YnfN is a small protein from Enterobacteriaceae. The site considered here lies mostly on its beta strands, where a patch of hydrophobic side chains is bordered by charged and polar ones. The binder is a nanobody, varied round by round. Everything said here about structures and binding comes from computational prediction, and none of it has been measured.

Target sequence: MRKLIVFFNGNDPYLIEVGEHLDSLRLEYPDTTNIDLQIMSFLYPGRDIIEECFFASDRQLDEREIIQAREMLY

Starting nanobody: EVQLVESGGGLVQPGRSLTLSCAASGFTVSDRGMGWYRQAPGKQRELVAAITPDNKISADSVKGRFTISRDNAKNSIYLQMNSLRPEDTALYYCAAGDGAPSLFFDYWGQGTQVTVSS

The two are predicted to dock like this:
Amino acid sequence: MRKLIVFFNGNDPYLIEVGEHLDSLRLEYPDTTNIDLQIMSFLYPGRDIIEECFFASDRQLDEREIIQAREMLY
Amino acid sequence: EVQLVESGGGLVQPGRSLTLSCAASGFTVSDRGMGWYRQAPGKQRELVAAITPDNKISADSVKGRFTISRDNAKNSIYLQMNSLRPEDTALYYCAAGDGAPSLFFDYWGQGTQVTVSS
Repeated sequence: MRKLIVFFNGNDPYLIEVGEHLDSLRLEYPDTTNIDLQIMSFLYPGRDIIEECFFASDRQLDEREIIQAREMLY
Repeated sequence: EVQLVESGGGLVQPGRSLTLSCAASGFTVSDRGMGWYRQAPGKQRELVAAITPDNKISADSVKGRFTISRDNAKNSIYLQMNSLRPEDTALYYCAAGDGAPSLFFDYWGQGTQVTVSS
């Protein structure tokens, strides 16, 4: 399984484990409307090697936000 | 002691519907993330759907067909599975987190088998 960072509806980001071949997720807003979020990747500078980091977001992200979320959650 | 008990699996024909149930004890289902995962023979376990106090998530392979829900009075979650296909055949697991902000699930049920076949 693959770790996925989710940024959704202004909430704090969280991790979920998903299948390695999953391309998108459907998320539901509190008003019951839905959005399909594409799973994206980011190259994270790990301790020893550069690592692929997967995320999905309903908003534009700064790279610093993705890095910060990974450091908090992993 | 946290326990998760799945039920509702069975043998069904393609195109039919099935509802899975997961009864929880040792915690309140409204307080943490919970989810449904499945594992078919020879495949890795994969997310089907998840629910938190604020969100519902479903995998793209089941979107529009499967719906996760929660009943706080029965301390249970459910997976409504519609328009079932042979590729939905798998062992379905209920999972629960420990209340952390991550949806890494620490507690797992024994699973309930769903077989979709003519």

Residues are numbered sequentially along each chain, without an antibody numbering scheme. In the starting model, the nanobody's CDR2 loop runs alongside a target strand, and its Lys56 and Ser58, together with framework Asp60, form backbone hydrogen bonds with target Glu28, Arg26 and Ser24, respectively. CDR3 meets another strand around target Leu15. Every replacement below is in the nanobody and is made on the best design so far.

Round 1 changes Asp54 to Gly and Lys56 to Gln, both in CDR2. Versus the starting design, the pair is predicted to bind worse. Asp54 only grazes target Asn11 and Glu28, while Lys56 lies against Glu28. The variant has no reliable pose. Losing a positive charge beside a glutamate may hurt, as may a more flexible loop, but the effects cannot be separated.

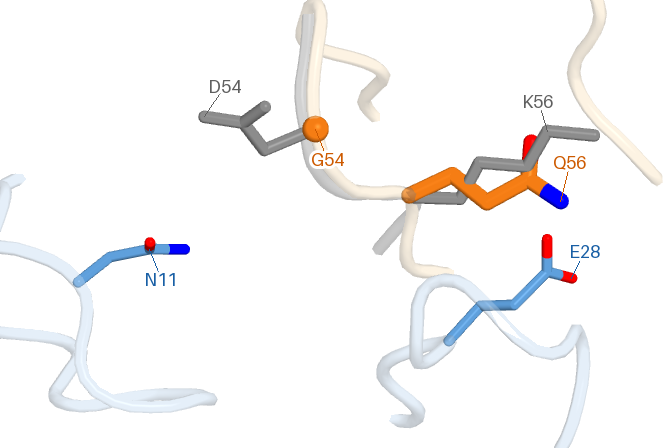
Asp54 to Gly and Lys56 to Gln are overlaid on the earlier pose near target Asn11 and Glu28, with old side chains in gray, new ones in orange and target residues in blue. In every panel, a dashed line is a polar contact in that particular model; a bond that most other predictions lack is treated as absent in the text.

Round 2 tries Ile57 to Glu and Ala59 to Trp, also in CDR2. The prediction places this variant below the starting design. Ile57 sits among target Tyr14, Leu25 and Leu27, and Ala59 rests on target Leu22. The new contacts are uncertain, but a charge is usually costly in such oily surroundings, and tryptophan needs much more room than alanine.

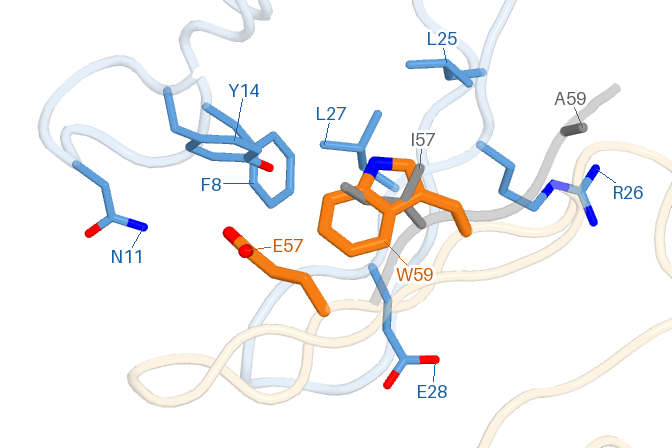
Ile57 to Glu and Ala59 to Trp are overlaid on the earlier pose, with target Tyr14, Leu25 and Leu27.

Round 3 combines Ala59 to Ser with Pro101 to Phe in CDR3. Introduced together, they impair predicted binding. The model cannot place this variant with confidence. Serine may suit target Leu22 less well than alanine does, and Pro101, which only brushes target Tyr14, may help shape its loop.

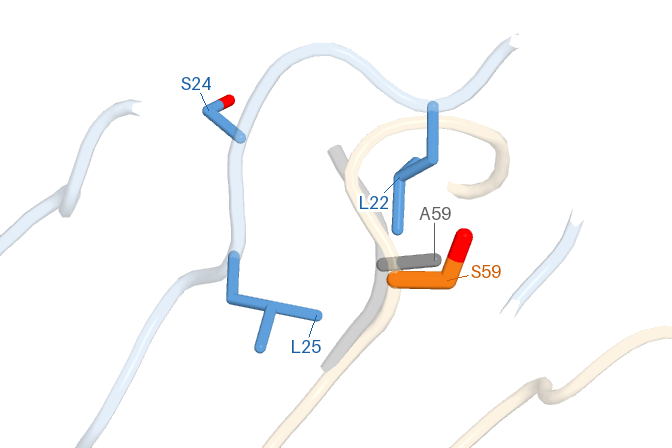
Ala59 to Ser is shown with target Leu22, Ser24 and Leu25.

Round 4 changes Lys56 to Val and Ser58 to Trp, and predicted binding moves downward. Both original residues bond to the target strand through their backbones, which valine and tryptophan could in principle still do. With no dependable pose, the lost charge near target Glu28 and the added bulk near target Arg26 both remain possible causes.

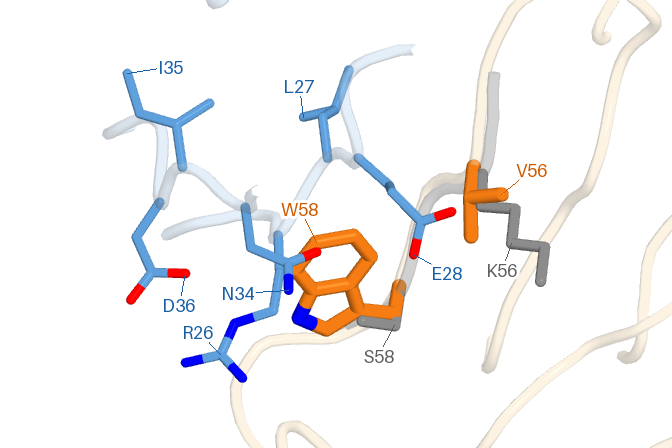
Lys56 to Val and Ser58 to Trp are overlaid on the earlier pose, with target Arg26, Glu28 and Asp36.

Round 5 alters CDR3 with Pro101 to Trp and Leu103 to Ile. In the modelled complex, the pair reduces affinity. Pro101 has little contact to lose, whereas Leu103 lies against target Tyr14 and Ile16 and shares a backbone hydrogen bond with target Leu15. The variant's placement is unresolved, so contacts cannot say which replacement is responsible.

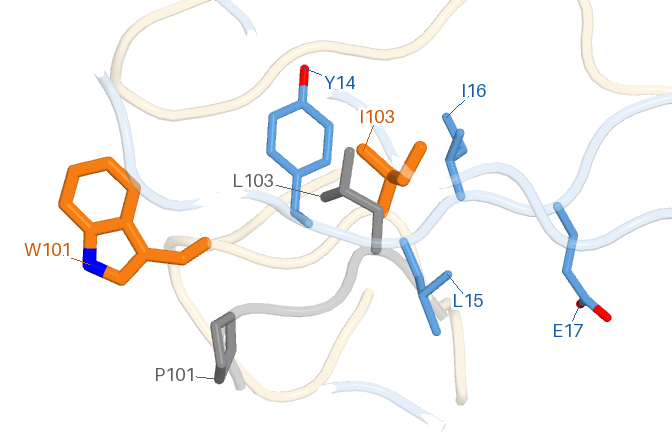
Pro101 to Trp and Leu103 to Ile are overlaid on the earlier pose, with target Tyr14 through Glu17.

Round 6 brings Lys56 to Phe and Ile57 to Val. With these replacements, the predicted interaction is undermined. No clear pose emerges. Phenylalanine removes the charge beside target Glu28, and the smaller valine may fill less of the space by target Leu25 and Leu27, so either could contribute.

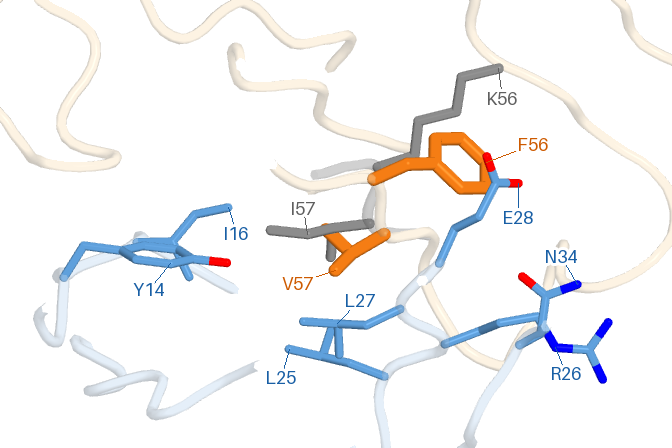
Lys56 to Phe and Ile57 to Val are overlaid on the earlier pose, with target Tyr14, Leu25, Leu27 and Glu28.

Round 7 tests Leu103 to Ile alone. Versus the starting design, it is predicted to bind about equally well, and it is not carried forward. A similar hydrophobic side chain could plausibly serve against target Tyr14 and Ile16, though the pose is too uncertain to show this. The result suggests that the loss in round 5 involves Pro101 to Trp.

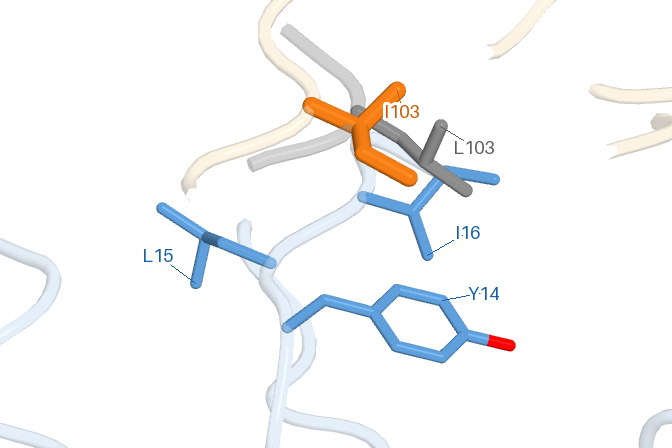
Leu103 to Ile is shown with target Tyr14, Leu15 and Ile16.

Round 8 changes Ser58 to Asp. Computed binding falls below that of the starting design. Ser58 pairs with the backbone of target Arg26, so an acid here might seem a natural partner for the arginine. But neighbouring backbones do not guarantee that side chains meet, and the model offers no trustworthy pose to explain the loss.

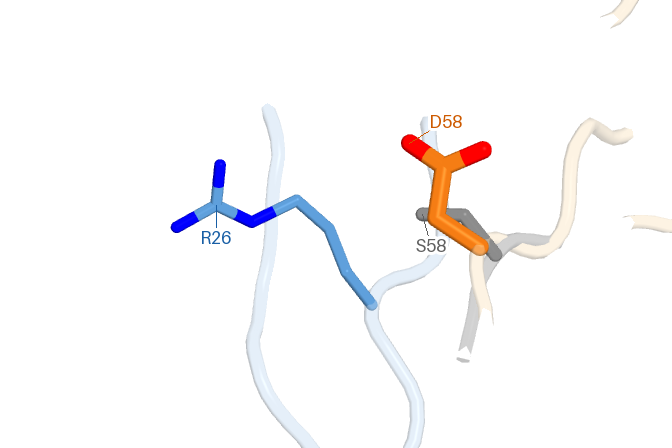
Ser58 to Asp is shown with target Arg26.

Round 9 pairs Ser58 to Tyr with Phe104 to Gln in CDR3. Together they improve predicted binding, and both are carried forward. Tyr58 keeps the backbone hydrogen bond and also rests against target Arg26, a common arrangement for an aromatic ring and an arginine. Phe104 touches target Lys3, Leu15 and Glu17, while Gln104 retains only Leu15. The added tyrosine contact may help, or polar glutamine may be more comfortable near those charged residues. Neither replacement is tested alone.

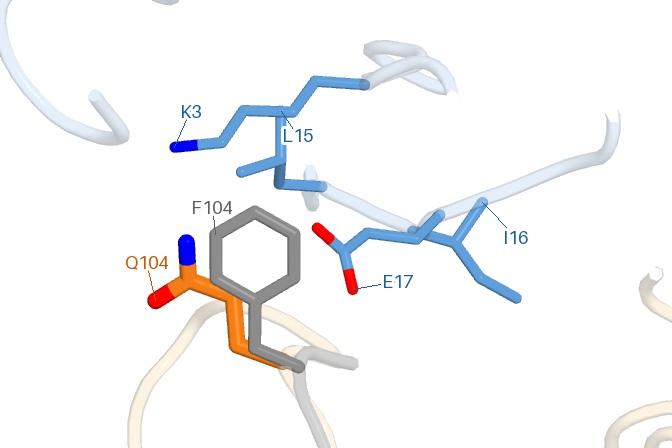
Phe104 to Gln is shown with target Lys3, Leu15, Ile16 and Glu17.

Round 10 tries Ile57 to Tyr with Ser102 to Thr in CDR3. Predicted binding drops sharply from the best design so far. Ser102 only skims target Tyr14, Leu15 and Leu73, whereas Ile57 is seated in the hydrophobic patch. A large ring with a polar tip may fit poorly there, although two replacements and an uncertain pose leave the cause open.

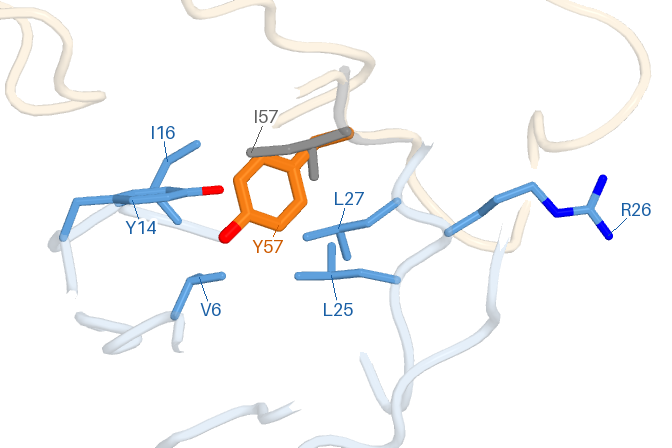
Ile57 to Tyr is overlaid on the earlier pose, with target Tyr14, Ile16, Leu25 and Leu27.

Round 11 changes Lys56 to Asp, which greatly reduces predicted affinity. The variant cannot be placed reliably, but the chemistry is suggestive: a long, positive side chain lying against target Glu28 becomes a short, negative one that would repel it. This fits rounds 1, 4 and 6, where variants lacking the lysine also lose ground.

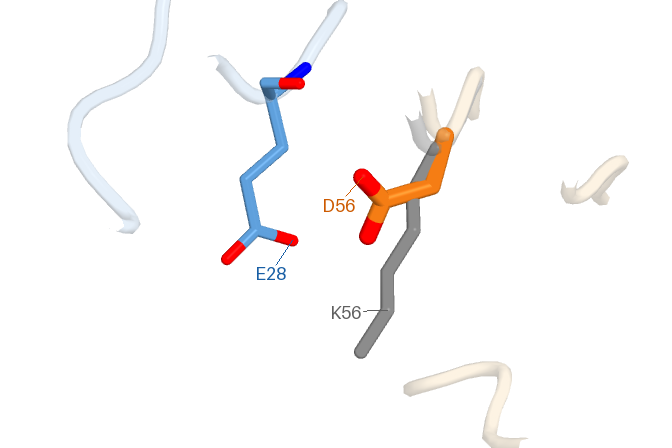
Lys56 to Asp is overlaid on the earlier pose beside target Glu28.

Round 12 combines Tyr58 to Asp with Pro101 to Gln, and the modelled interaction is severely weakened. The pair removes both the ring beside target Arg26 and the proline near target Tyr14, and yields no convincing pose. Aspartate is already unfavorable at position 58 in round 8, but losing the proline may add to the damage.

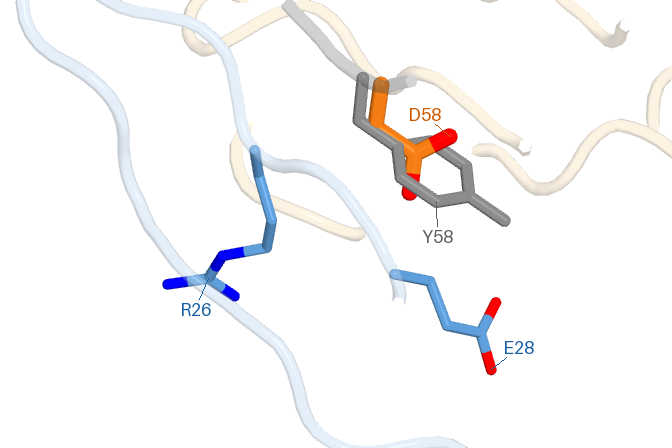
Tyr58 to Asp is shown with target Arg26 and Glu28.

Round 13 makes two CDR2 replacements, Asn55 to Gly and Ile57 to Leu. Versus the best design so far, the variant is predicted to bind better, and both are kept. Going into this round, Asn55 touches target Phe8 and hydrogen-bonds to target Tyr14. Gly55 gives up both contacts and merely grazes target Glu28. Leu57 stays on target Leu25 and Leu27 but leaves Tyr14. Meanwhile, the nanobody's Lys56 gains a salt bridge with Glu28. The loop may be settling into a better position along the strand, though neither replacement can be credited alone.

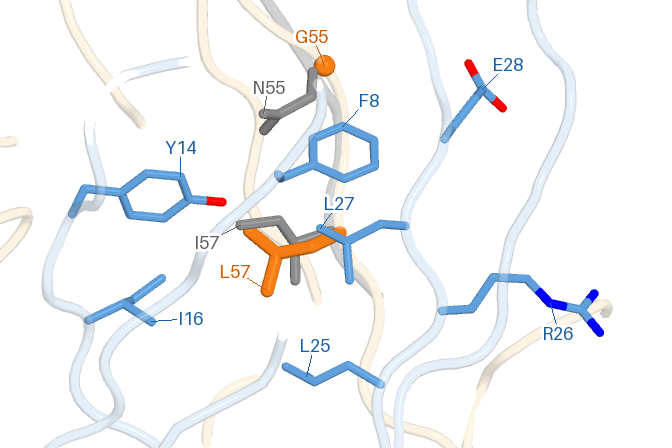
Asn55 to Gly and Ile57 to Leu are shown with target Phe8, Tyr14, Leu25, Leu27 and Glu28.

Round 14 tries Asp54 to Thr with Gly97 to Ser in CDR3, and predicted binding turns steeply downward. Asp54 rests against target Asn11, and Thr54 forms a hydrogen bond to it. Position 97 has no steady target contact before or after. The contacts do not explain so large a loss.

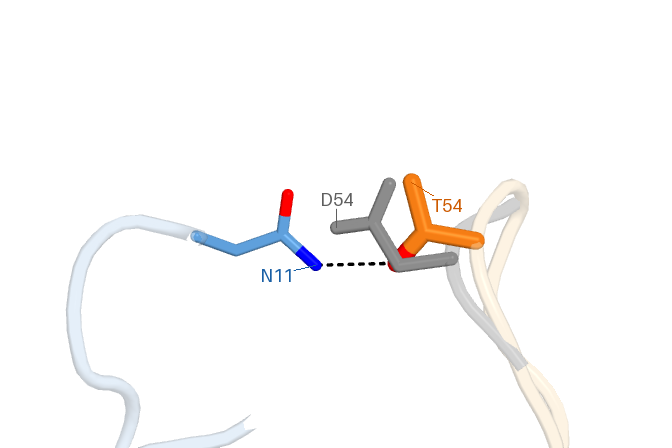
Asp54 to Thr is shown with target Asn11.

Round 15 changes Leu57 to Asp. Introduced alone, it severely impairs predicted binding. Leucine lies against target Leu25 and Leu27, where aspartate would have to shed water without gaining a polar partner. The new pose is uncertain, but this reading agrees with the glutamate variant of round 2.

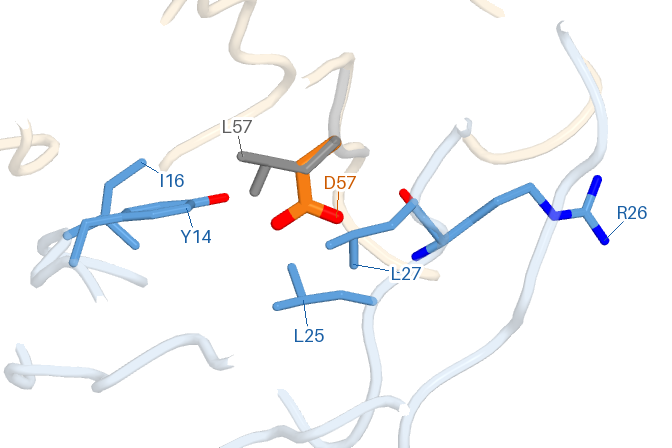
Leu57 to Asp is overlaid on the earlier pose, with target Tyr14, Ile16, Leu25 and Leu27.

Round 16 changes Gly55 to Leu. Predicted binding moves sharply upward, and the replacement is kept. Where glycine hardly reaches the target, leucine lies against the rings of target Phe8 and Tyr14. Some contacts disappear elsewhere: nanobody Asp54 leaves target Asn11, nanobody Phe105 leaves target Ile16, and nanobody Leu103 loses its backbone hydrogen bond with target Leu15. Covering the aromatic surface with a hydrophobic side chain appears to outweigh those losses.

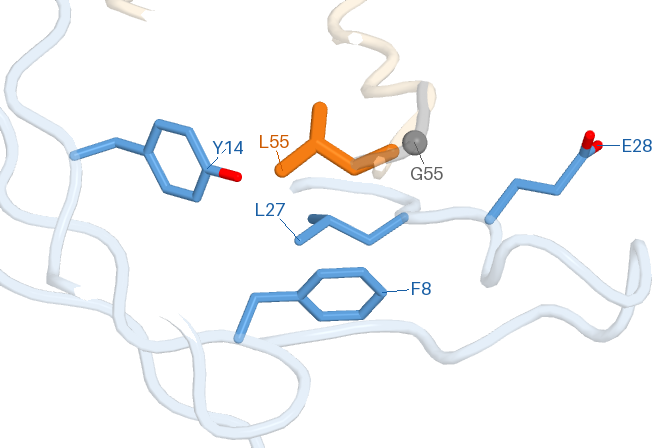
Gly55 to Leu is shown with target Phe8, Tyr14, Leu27 and Glu28.

Round 17 changes Tyr58 to Leu. Relative to the best design so far, this greatly reduces computed affinity. Both residues make the backbone hydrogen bond with target Arg26, and by this stage the tyrosine no longer shows steady packing against that arginine, so the contacts do not account for the drop. Tyrosine may favor the local strand shape, but that is conjecture.

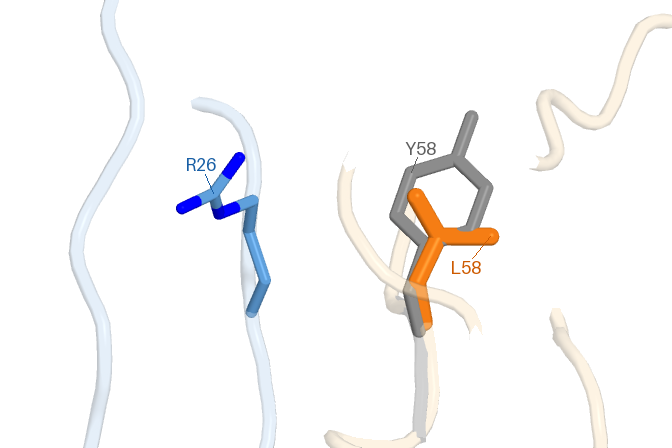
Tyr58 to Leu is shown with target Arg26.

The best design overall comes from round 16. It carries Asn55 to Leu, Ile57 to Leu, Ser58 to Tyr and Phe104 to Gln. It is predicted to bind far better than the starting nanobody, and its interface is modelled with confidence.

Final nanobody: EVQLVESGGGLVQPGRSLTLSCAASGFTVSDRGMGWYRQAPGKQRELVAAITPDLKLYADSVKGRFTISRDNAKNSIYLQMNSLRPEDTALYYCAAGDGAPSLQFDYWGQGTQVTVSS

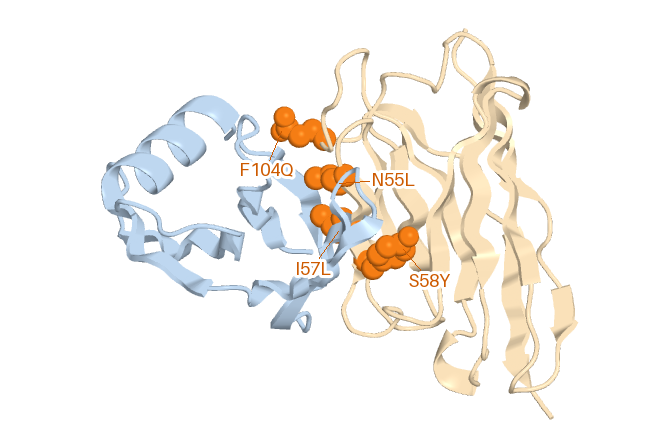
The whole final complex is shown with the target in pale blue, the nanobody in pale orange and the side chains that differ from the start as orange spheres.

Against YnfN, the predictions favor a binder whose CDR2 pairs backbone to backbone with the target strand from Ser24 to Glu28 and presents a particular run of side chains. Position 55 does best with hydrophobic leucine over target Phe8 and Tyr14, and position 56 with positive lysine beside target Glu28. Position 57 suits a medium-sized aliphatic residue against target Leu25 and Leu27, and position 58 favors tyrosine opposite target Arg26.

CDR3 supports this core, with leucine at 103 on target Tyr14 and Ile16 (isoleucine fares about as well in the starting design) and glutamine at 104 on target Leu15. The framework also makes contacts, though no round tests them: its Tyr37 meets target Met1 and Glu17, its Leu47 covers target Ile16 and Val18, its Asp60 bonds to target Ser24, and its Lys63 forms a salt bridge with target Asp36.

The predictions most clearly disfavor acidic residues at binder positions 56, 57 and 58, and leucine in place of Tyr58. Variants that put tyrosine or valine at 57 or tryptophan at 58, or that replace the nanobody's Asp54, Ala59 or Pro101, also fare worse, but always alongside another replacement, so those cautions are less certain.